# Fitting a minibinder to 8-oxo-dGTP diphosphatase

The binder covers an exposed β-strand on 8-oxo-dGTP diphosphatase from Planctomycetia, along with a nearby helix and two loops, one bearing an isoleucine and the other a tryptophan. The strand offers backbone hydrogen bonds, while the loops offer largely nonpolar surface.

Target sequence: MPKNSGSRLPKKAVPELRGLVPAYVLKQRLAVTAFPFEIRSAFMNQLDRPTRGVVAVVPREDRLLVIRRSQSVIAPGAYCFPGGSIEVGEDATTALVRECREELGVACQPRRELWQSVTPWNVELSWWLAKLPFDAPLSPNDDEVESVLWLTPQAMRSLSDLLESNHHFLDAWEAAEFDLPLLR

Starting minibinder, 91 residues: MREIIAEVYLPDGEIVDLVFRENEDGKWELASPLEAVKKVLGDLGDELLSAEPVYVSDDKILVKLEMKIHVAYLEIKKENGEWVVSLKPPF

Nothing here has been measured in a lab: all structures and effects on binding are a model's predictions. Each variant is compared with the parent sequence, meaning the best design so far.

## 1. What does Y55A+K60F do?

The binder's Tyr55 rests against target Gln71 and Ser72, and its Lys60 hydrogen-bonds to that serine's backbone.

Prediction: The variant is far inferior by the score, with no reliable placement on the target. Losing both the ring and the hydrogen bond probably loosens the hold on this loop.

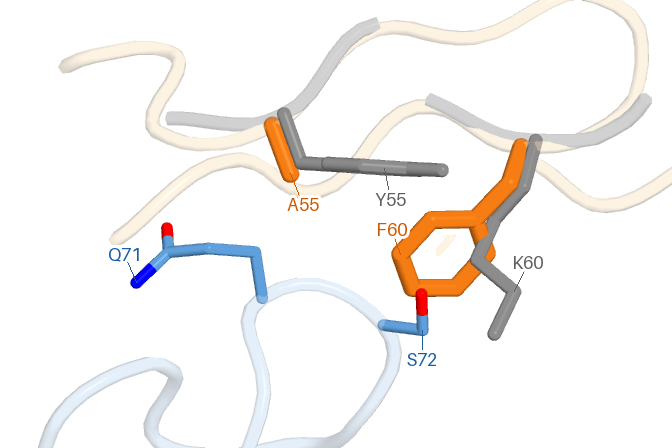
Y55A+K60F beside target Gln71 and Ser72, with old side chains gray, new ones orange and target residues blue. In every panel, a dashed line is a polar contact in that particular model; a bond that most other predictions lack is treated as absent in the text.

## 2. How does E7V+L62V fare?

Binder Glu7 forms a salt bridge with target Arg29 and backbone hydrogen bonds with Leu30 and Val32. Binder Leu62 lies against target Val73 and Ile74.

Prediction: It underperforms badly in silico, and its binding position is uncertain. Valine lacks glutamate's charge and leucine's reach, and either loss could matter.

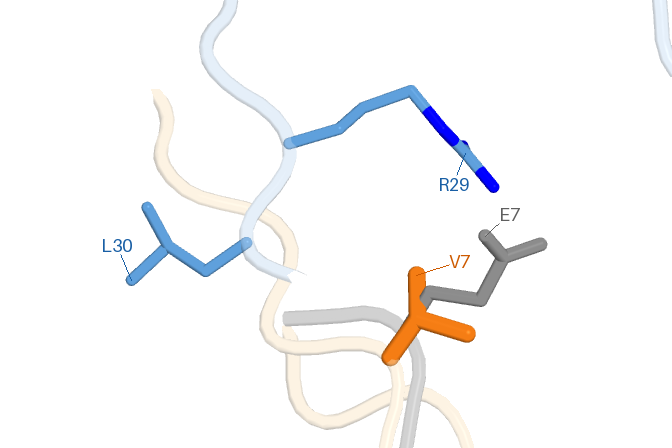
E7V beside target Arg29 and Leu30.

## 3. What comes of G42K+L44F+V84S?

Binder Gly42 has no lasting target contact, and Leu44 meets target Phe43. Binder Val84 grazes target Val32, Thr33, Phe35 and Glu38.

Prediction: The variant is superior by the score and becomes the parent sequence. Binder Lys42 stays free, Phe44 brushes target Met44, and binder Ser84 keeps valine's light contacts except with target Phe35. These contacts neither explain the gain nor single out a swap.

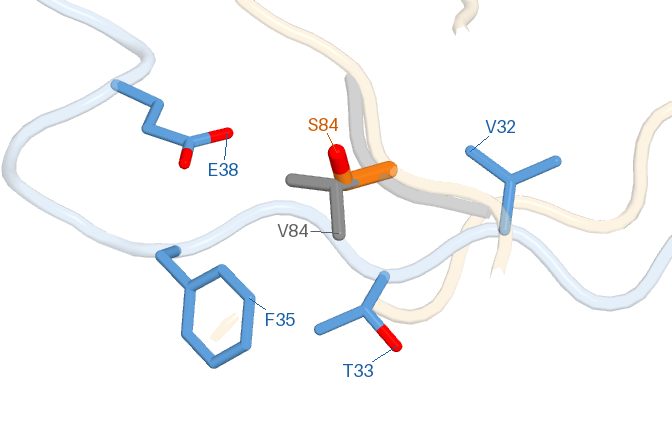
V84S beside target Val32, Thr33, Phe35 and Glu38.

## 4. What happens with H70F+Y73M+S86D?

Binder His70 sits against target Pro120 and Trp121, binder Tyr73 covers target Ile74, Ala75 and Pro76, and binder Ser86 meets target Glu38.

Prediction: These swaps are predicted to destabilize the complex greatly, leaving no dependable arrangement. Aspartate may repel target Glu38, and methionine may cover the loop less well than a flat ring.

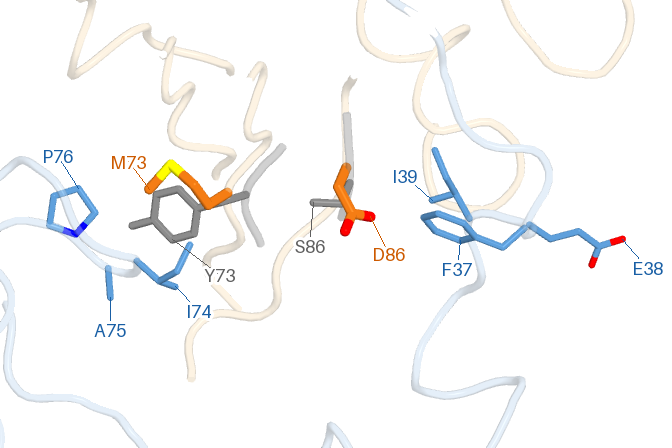
Y73M+S86D beside target Phe37, Glu38, Ile39, Ile74, Ala75 and Pro76.

## 5. Where does H70M+E75P+V85Q rank?

Binder His70 contacts target Pro120 and Trp121, while binder Glu75 skims target Ile74. Binder Val85 nestles against target Val32 and Ala34 and pairs its backbone with Thr33.

Prediction: A much weaker binder is expected, and the model cannot place it with confidence. Proline may disrupt its strand, and polar glutamine may suit valine's nonpolar site poorly.

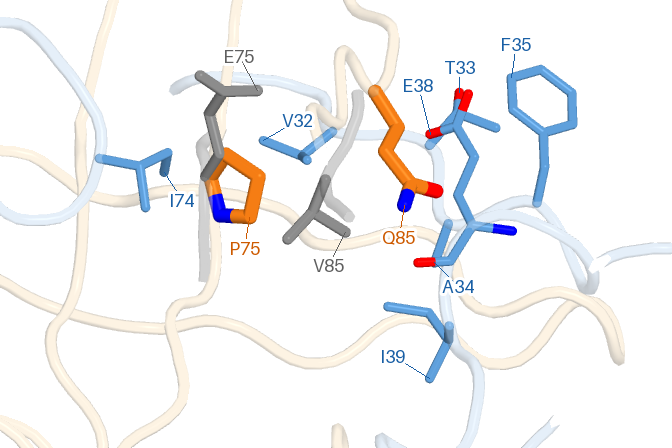
E75P+V85Q, laid onto the earlier pose, beside target Val32 to Phe35, Glu38, Ile39 and Ile74.

## 6. What does L62R+V71L change?

Binder Leu62 leans on target Val73, and binder Val71 lightly meets target Trp121.

Prediction: The pair is far inferior by the score and yields no trustworthy complex. A charge against nonpolar target Val73 is a plausible cause, though V71L may contribute.

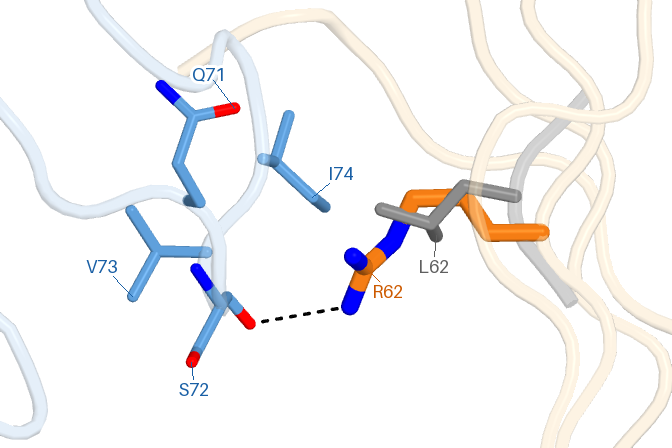
L62R beside target Gln71, Ser72, Val73 and Ile74.

## 7. How does V40I+W83M compare?

Binder Val40 grazes target Ile39. Binder Trp83 spans target Leu30 and Val32 and shares a backbone hydrogen bond with Thr33.

Prediction: The variant underperforms in silico. Binder Ile40 keeps the light contact, but Met83 retains only target Val32. The binder shifts, and its Val8 loses that same valine. Tryptophan's broad ring probably helps seat it along the strand.

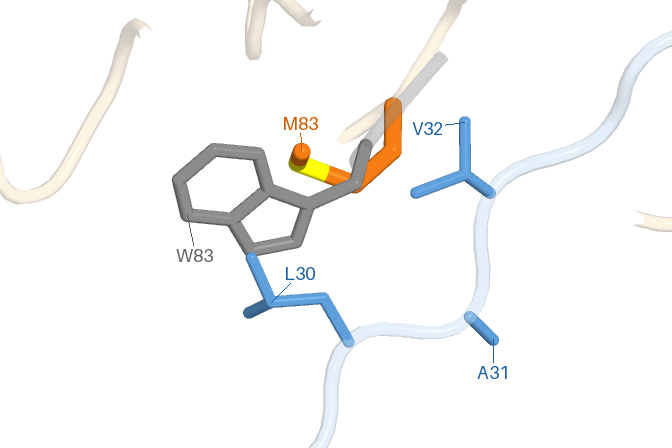
W83M beside target Leu30, Ala31 and Val32.

## 8. What follows from I5F+Y55L+E75R?

Binder Ile5 touches target Arg29 and pairs its backbone with Gln28 and Leu30. Binder Tyr55 covers target Gln71 and Ser72, and binder Glu75 skims target Ile74.

Prediction: This is expected to be a much weaker binder. In a shifted pose, binder Phe5 adds target Lys27 and binder Arg75 presses against target Ile74, but binder Leu55 hardly reaches tyrosine's partners. That loss may outweigh the added contacts.

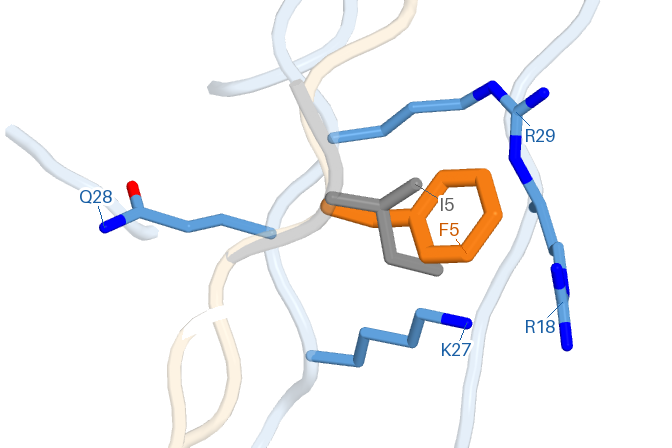
I5F beside target Arg18, Lys27, Gln28 and Arg29, with the old binder laid onto the new pose.

## 9. What does E24R+P90A do?

Binder Glu24 has no regular partner on the target, while binder Pro90 rests on target Trp121.

Prediction: It outperforms the parent sequence in silico, and both swaps carry forward. Binder Arg24 remains unengaged and Ala90 only brushes target Trp121, but binder Ile69 gains contact with target Pro120. Removing proline may let the tail settle differently, although the charge reversal could also matter.

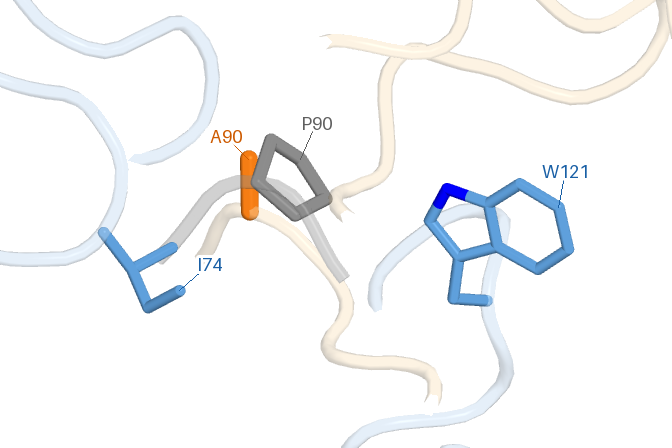
P90A beside target Ile74 and Trp121.

## 10. How does Y55R+I69M+E75D fare?

Binder Tyr55 lies against target Gln71 and Ser72, and binder Ile69 against target Pro120 and Trp121. Binder Glu75 grazes target Ile74.

Prediction: The combination is predicted to destabilize the complex severely, and no convincing placement emerges. Flexible arginine and methionine may fit the loops less snugly than a ring and a branched side chain.

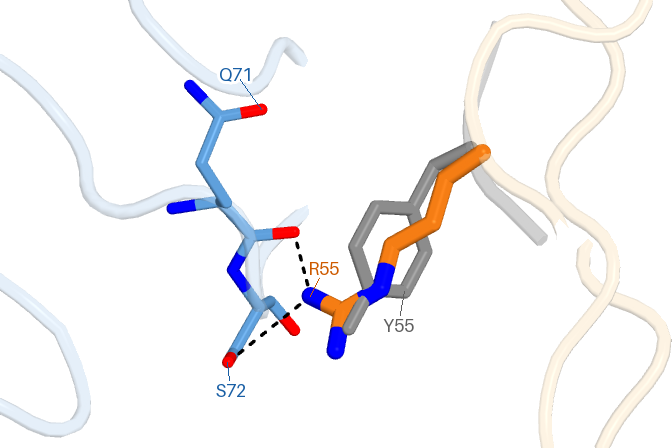
Y55R beside target Gln71 and Ser72.

## 11. What happens with E3K+M67F?

Binder Glu3 touches target Lys27 and makes backbone hydrogen bonds with Leu26 and Gln28. Binder Met67 contacts target Trp121.

Prediction: The variant is about level by the score, so the parent sequence stays. Binder Phe67 still meets target Trp121, but the pose is different, with binder Lys3 now skimming target Thr33 and Phe35. The tie therefore says little about whether the original arrangement tolerates these swaps.

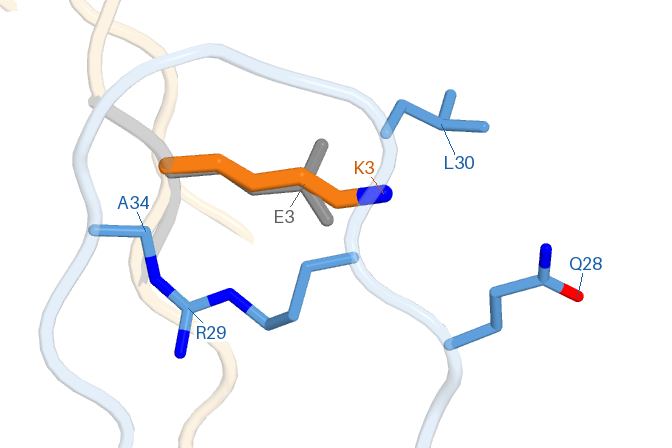
E3K with target Gln28, Arg29, Leu30 and Ala34, the old binder laid onto the new pose.

## 12. What does A90G do alone?

Binder Ala90 makes light contact with target Trp121.

Prediction: The swap is inferior by the score. Glycine keeps that contact, but binder Ile69 loses target Pro120. Glycine may leave the tail too mobile, with alanine a useful middle ground between it and rigid proline.

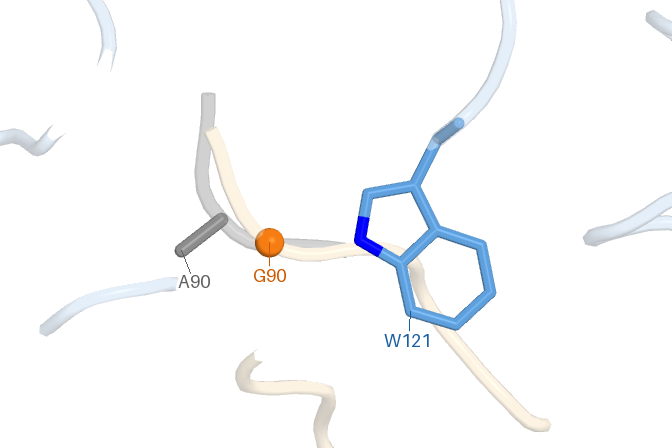
A90G beside target Trp121.

## 13. How does P89F compare?

Binder Pro89 sits against target Ala42 and Trp121.

Prediction: This swap is predicted to stabilize the complex and joins the parent sequence. Binder Phe89 contacts target Gln46 and Trp121. As the pose shifts, binder Val54 gains target Pro76, binder Leu62 and Ala90 gain target Ile74, and binder Pro11 loses target Ala34. The larger ring probably fills the space between the target's helix and tryptophan better.

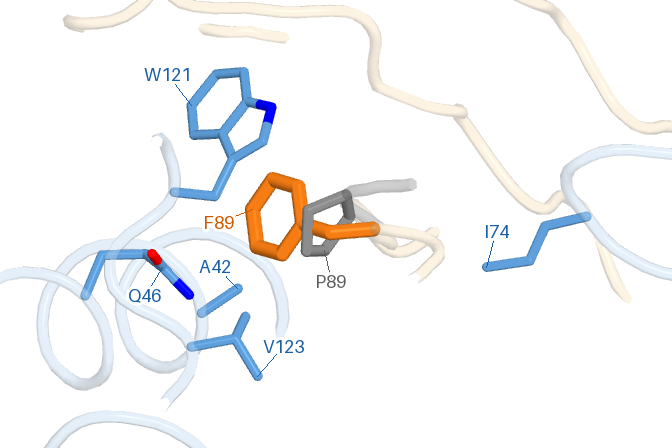
P89F beside target Ala42, Gln46, Ile74, Trp121 and Val123.

## 14. What comes of R21K?

Arg21, on the binder's second strand, makes no sustained target contact.

Prediction: The variant performs about equally in silico and is not kept. Lysine also stays unengaged and preserves the charge, which likely explains the tie.

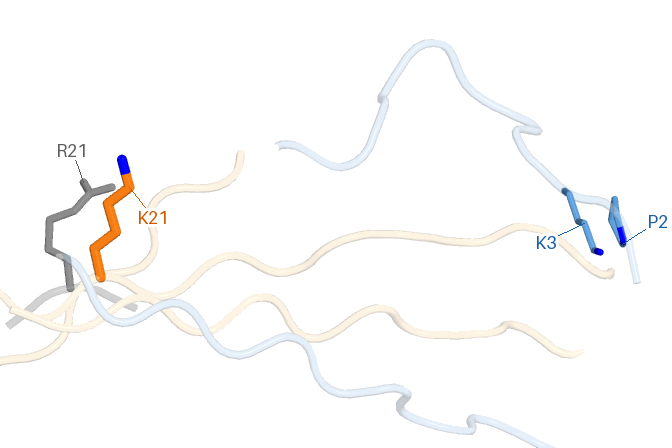
R21K with target Pro2 and Lys3.

## 15. Where does Y9L+I15W+A90F rank?

Binder Tyr9 covers target Ala31 and pairs its backbone with Val32 and Ala34. Binder Ile15 grazes target Arg8, and binder Ala90 touches target Ile74 and Leu163.

Prediction: It underperforms heavily in silico. The binder shifts, leaving its Leu9 and Trp15 without stable contacts, while its Phe90 meets target Ala75 and Leu163. Binder His70 loses packing against target Glu164, as does binder Phe91 against target Gly53. Lost strand pairing or a crowded tail could be responsible.

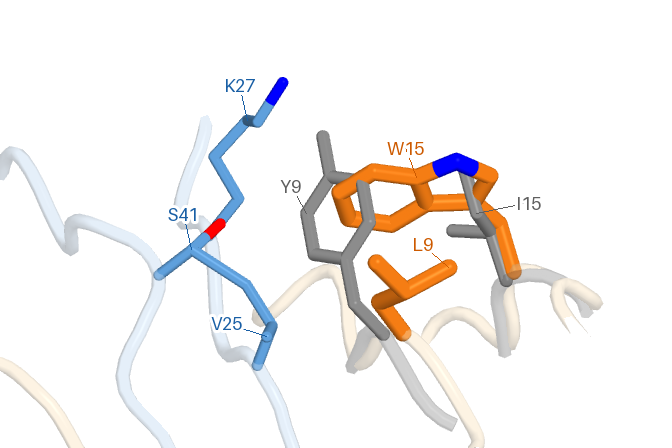
Y9L+I15W with target Val25, Lys27 and Ser41, the old binder laid onto the new pose.

## 16. What does I5Q+L62Q+H70R change?

Binder Ile5 pairs with the target strand and touches its Arg29, and binder Leu62 covers target Val73 and Ile74. Binder His70 contacts target Pro120, Trp121 and Glu164, hydrogen-bonding to the last.

Prediction: A far weaker binder is expected. Binder Gln5 keeps the backbone pairing but loses target Arg29, and binder Arg70 loses target Glu164. Binder Gln62 hydrogen-bonds to the backbone of target Val73 and Ala75 and meets Ile74 and Pro76. The pose shifts, pulling binder Ile69 off target Pro120 and Trp121. The new bonds apparently fail to repay such losses.

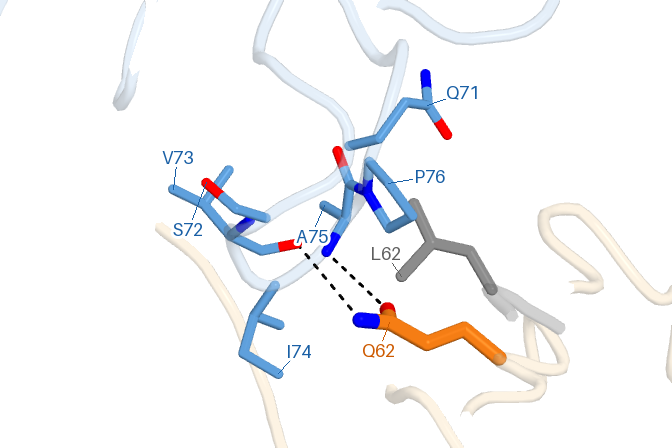
L62Q beside target Gln71 through Pro76.

## 17. What follows from I15W+V16S+I69Y?

Binder Ile15 skims target Arg8, binder Val16 has no persistent contact, and binder Ile69 rests on target Pro120 and Trp121.

Prediction: The variant is inferior by the score. Binder Trp15 brushes target Asn4, while binder Ser16 and Tyr69 hold no contacts. Binder Met67 loses target Trp121, and binder His70 loses packing against target Pro120 and Glu164. Tyrosine may unsettle this cluster, though its effect is not isolated.

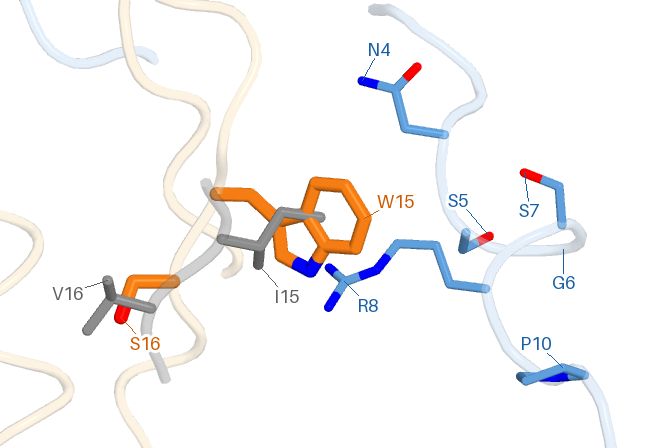
I15W+V16S with target Asn4 through Arg8 and Pro10.

## The best design

Variant 13 ranks highest and is far superior to the start by the score. It carries E24R+G42K+L44F+V84S+P89F+P90A, and its interface is predicted with confidence.

Final sequence: MREIIAEVYLPDGEIVDLVFRENRDGKWELASPLEAVKKVLKDFGDELLSAEPVYVSDDKILVKLEMKIHVAYLEIKKENGEWSVSLKFAF

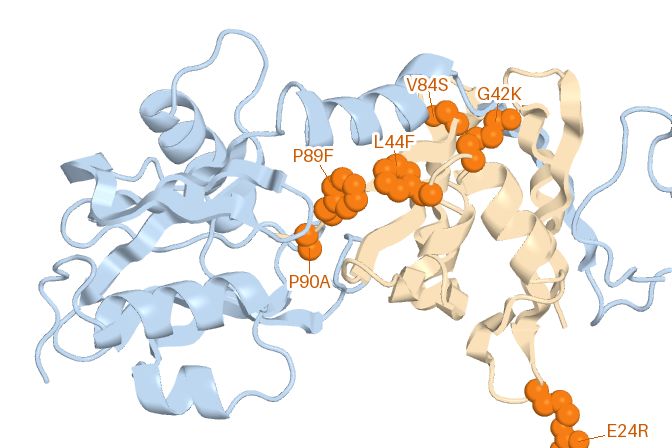
The final complex, with the target pale blue, the binder pale orange and side chains that differ from the start as orange spheres.

## What this target wants from a binder

The predictions favor backbone pairing along the target's Leu26 to Ala34 strand, supplied by binder Met1, Glu3, Ile5, Glu7, Tyr9, Trp83 and Val85. Nonpolar side chains, notably the broad Trp83, cover target Leu30 and Val32, and an acid at binder position 7 complements target Arg29.

On the target's Gln71 to Pro76 loop, the favored binder has rings at 55 and 73, leucine at 62 and a hydrogen-bond donor at 60. Around target Trp121, it places nonpolar Met67 and Ile69, plus His70, which also bonds to target Glu164. These preferences are tentative, since they come from combined swaps. Single swaps give firmer support in the binder's tail, favoring phenylalanine over proline at 89 and alanine over glycine at 90.

The predictions discourage removing the binder's interface rings, shortening Leu62 or making it polar, placing proline in a strand, and setting an acid beside target Glu38. They also give little reason to add a contact if it displaces the existing fit.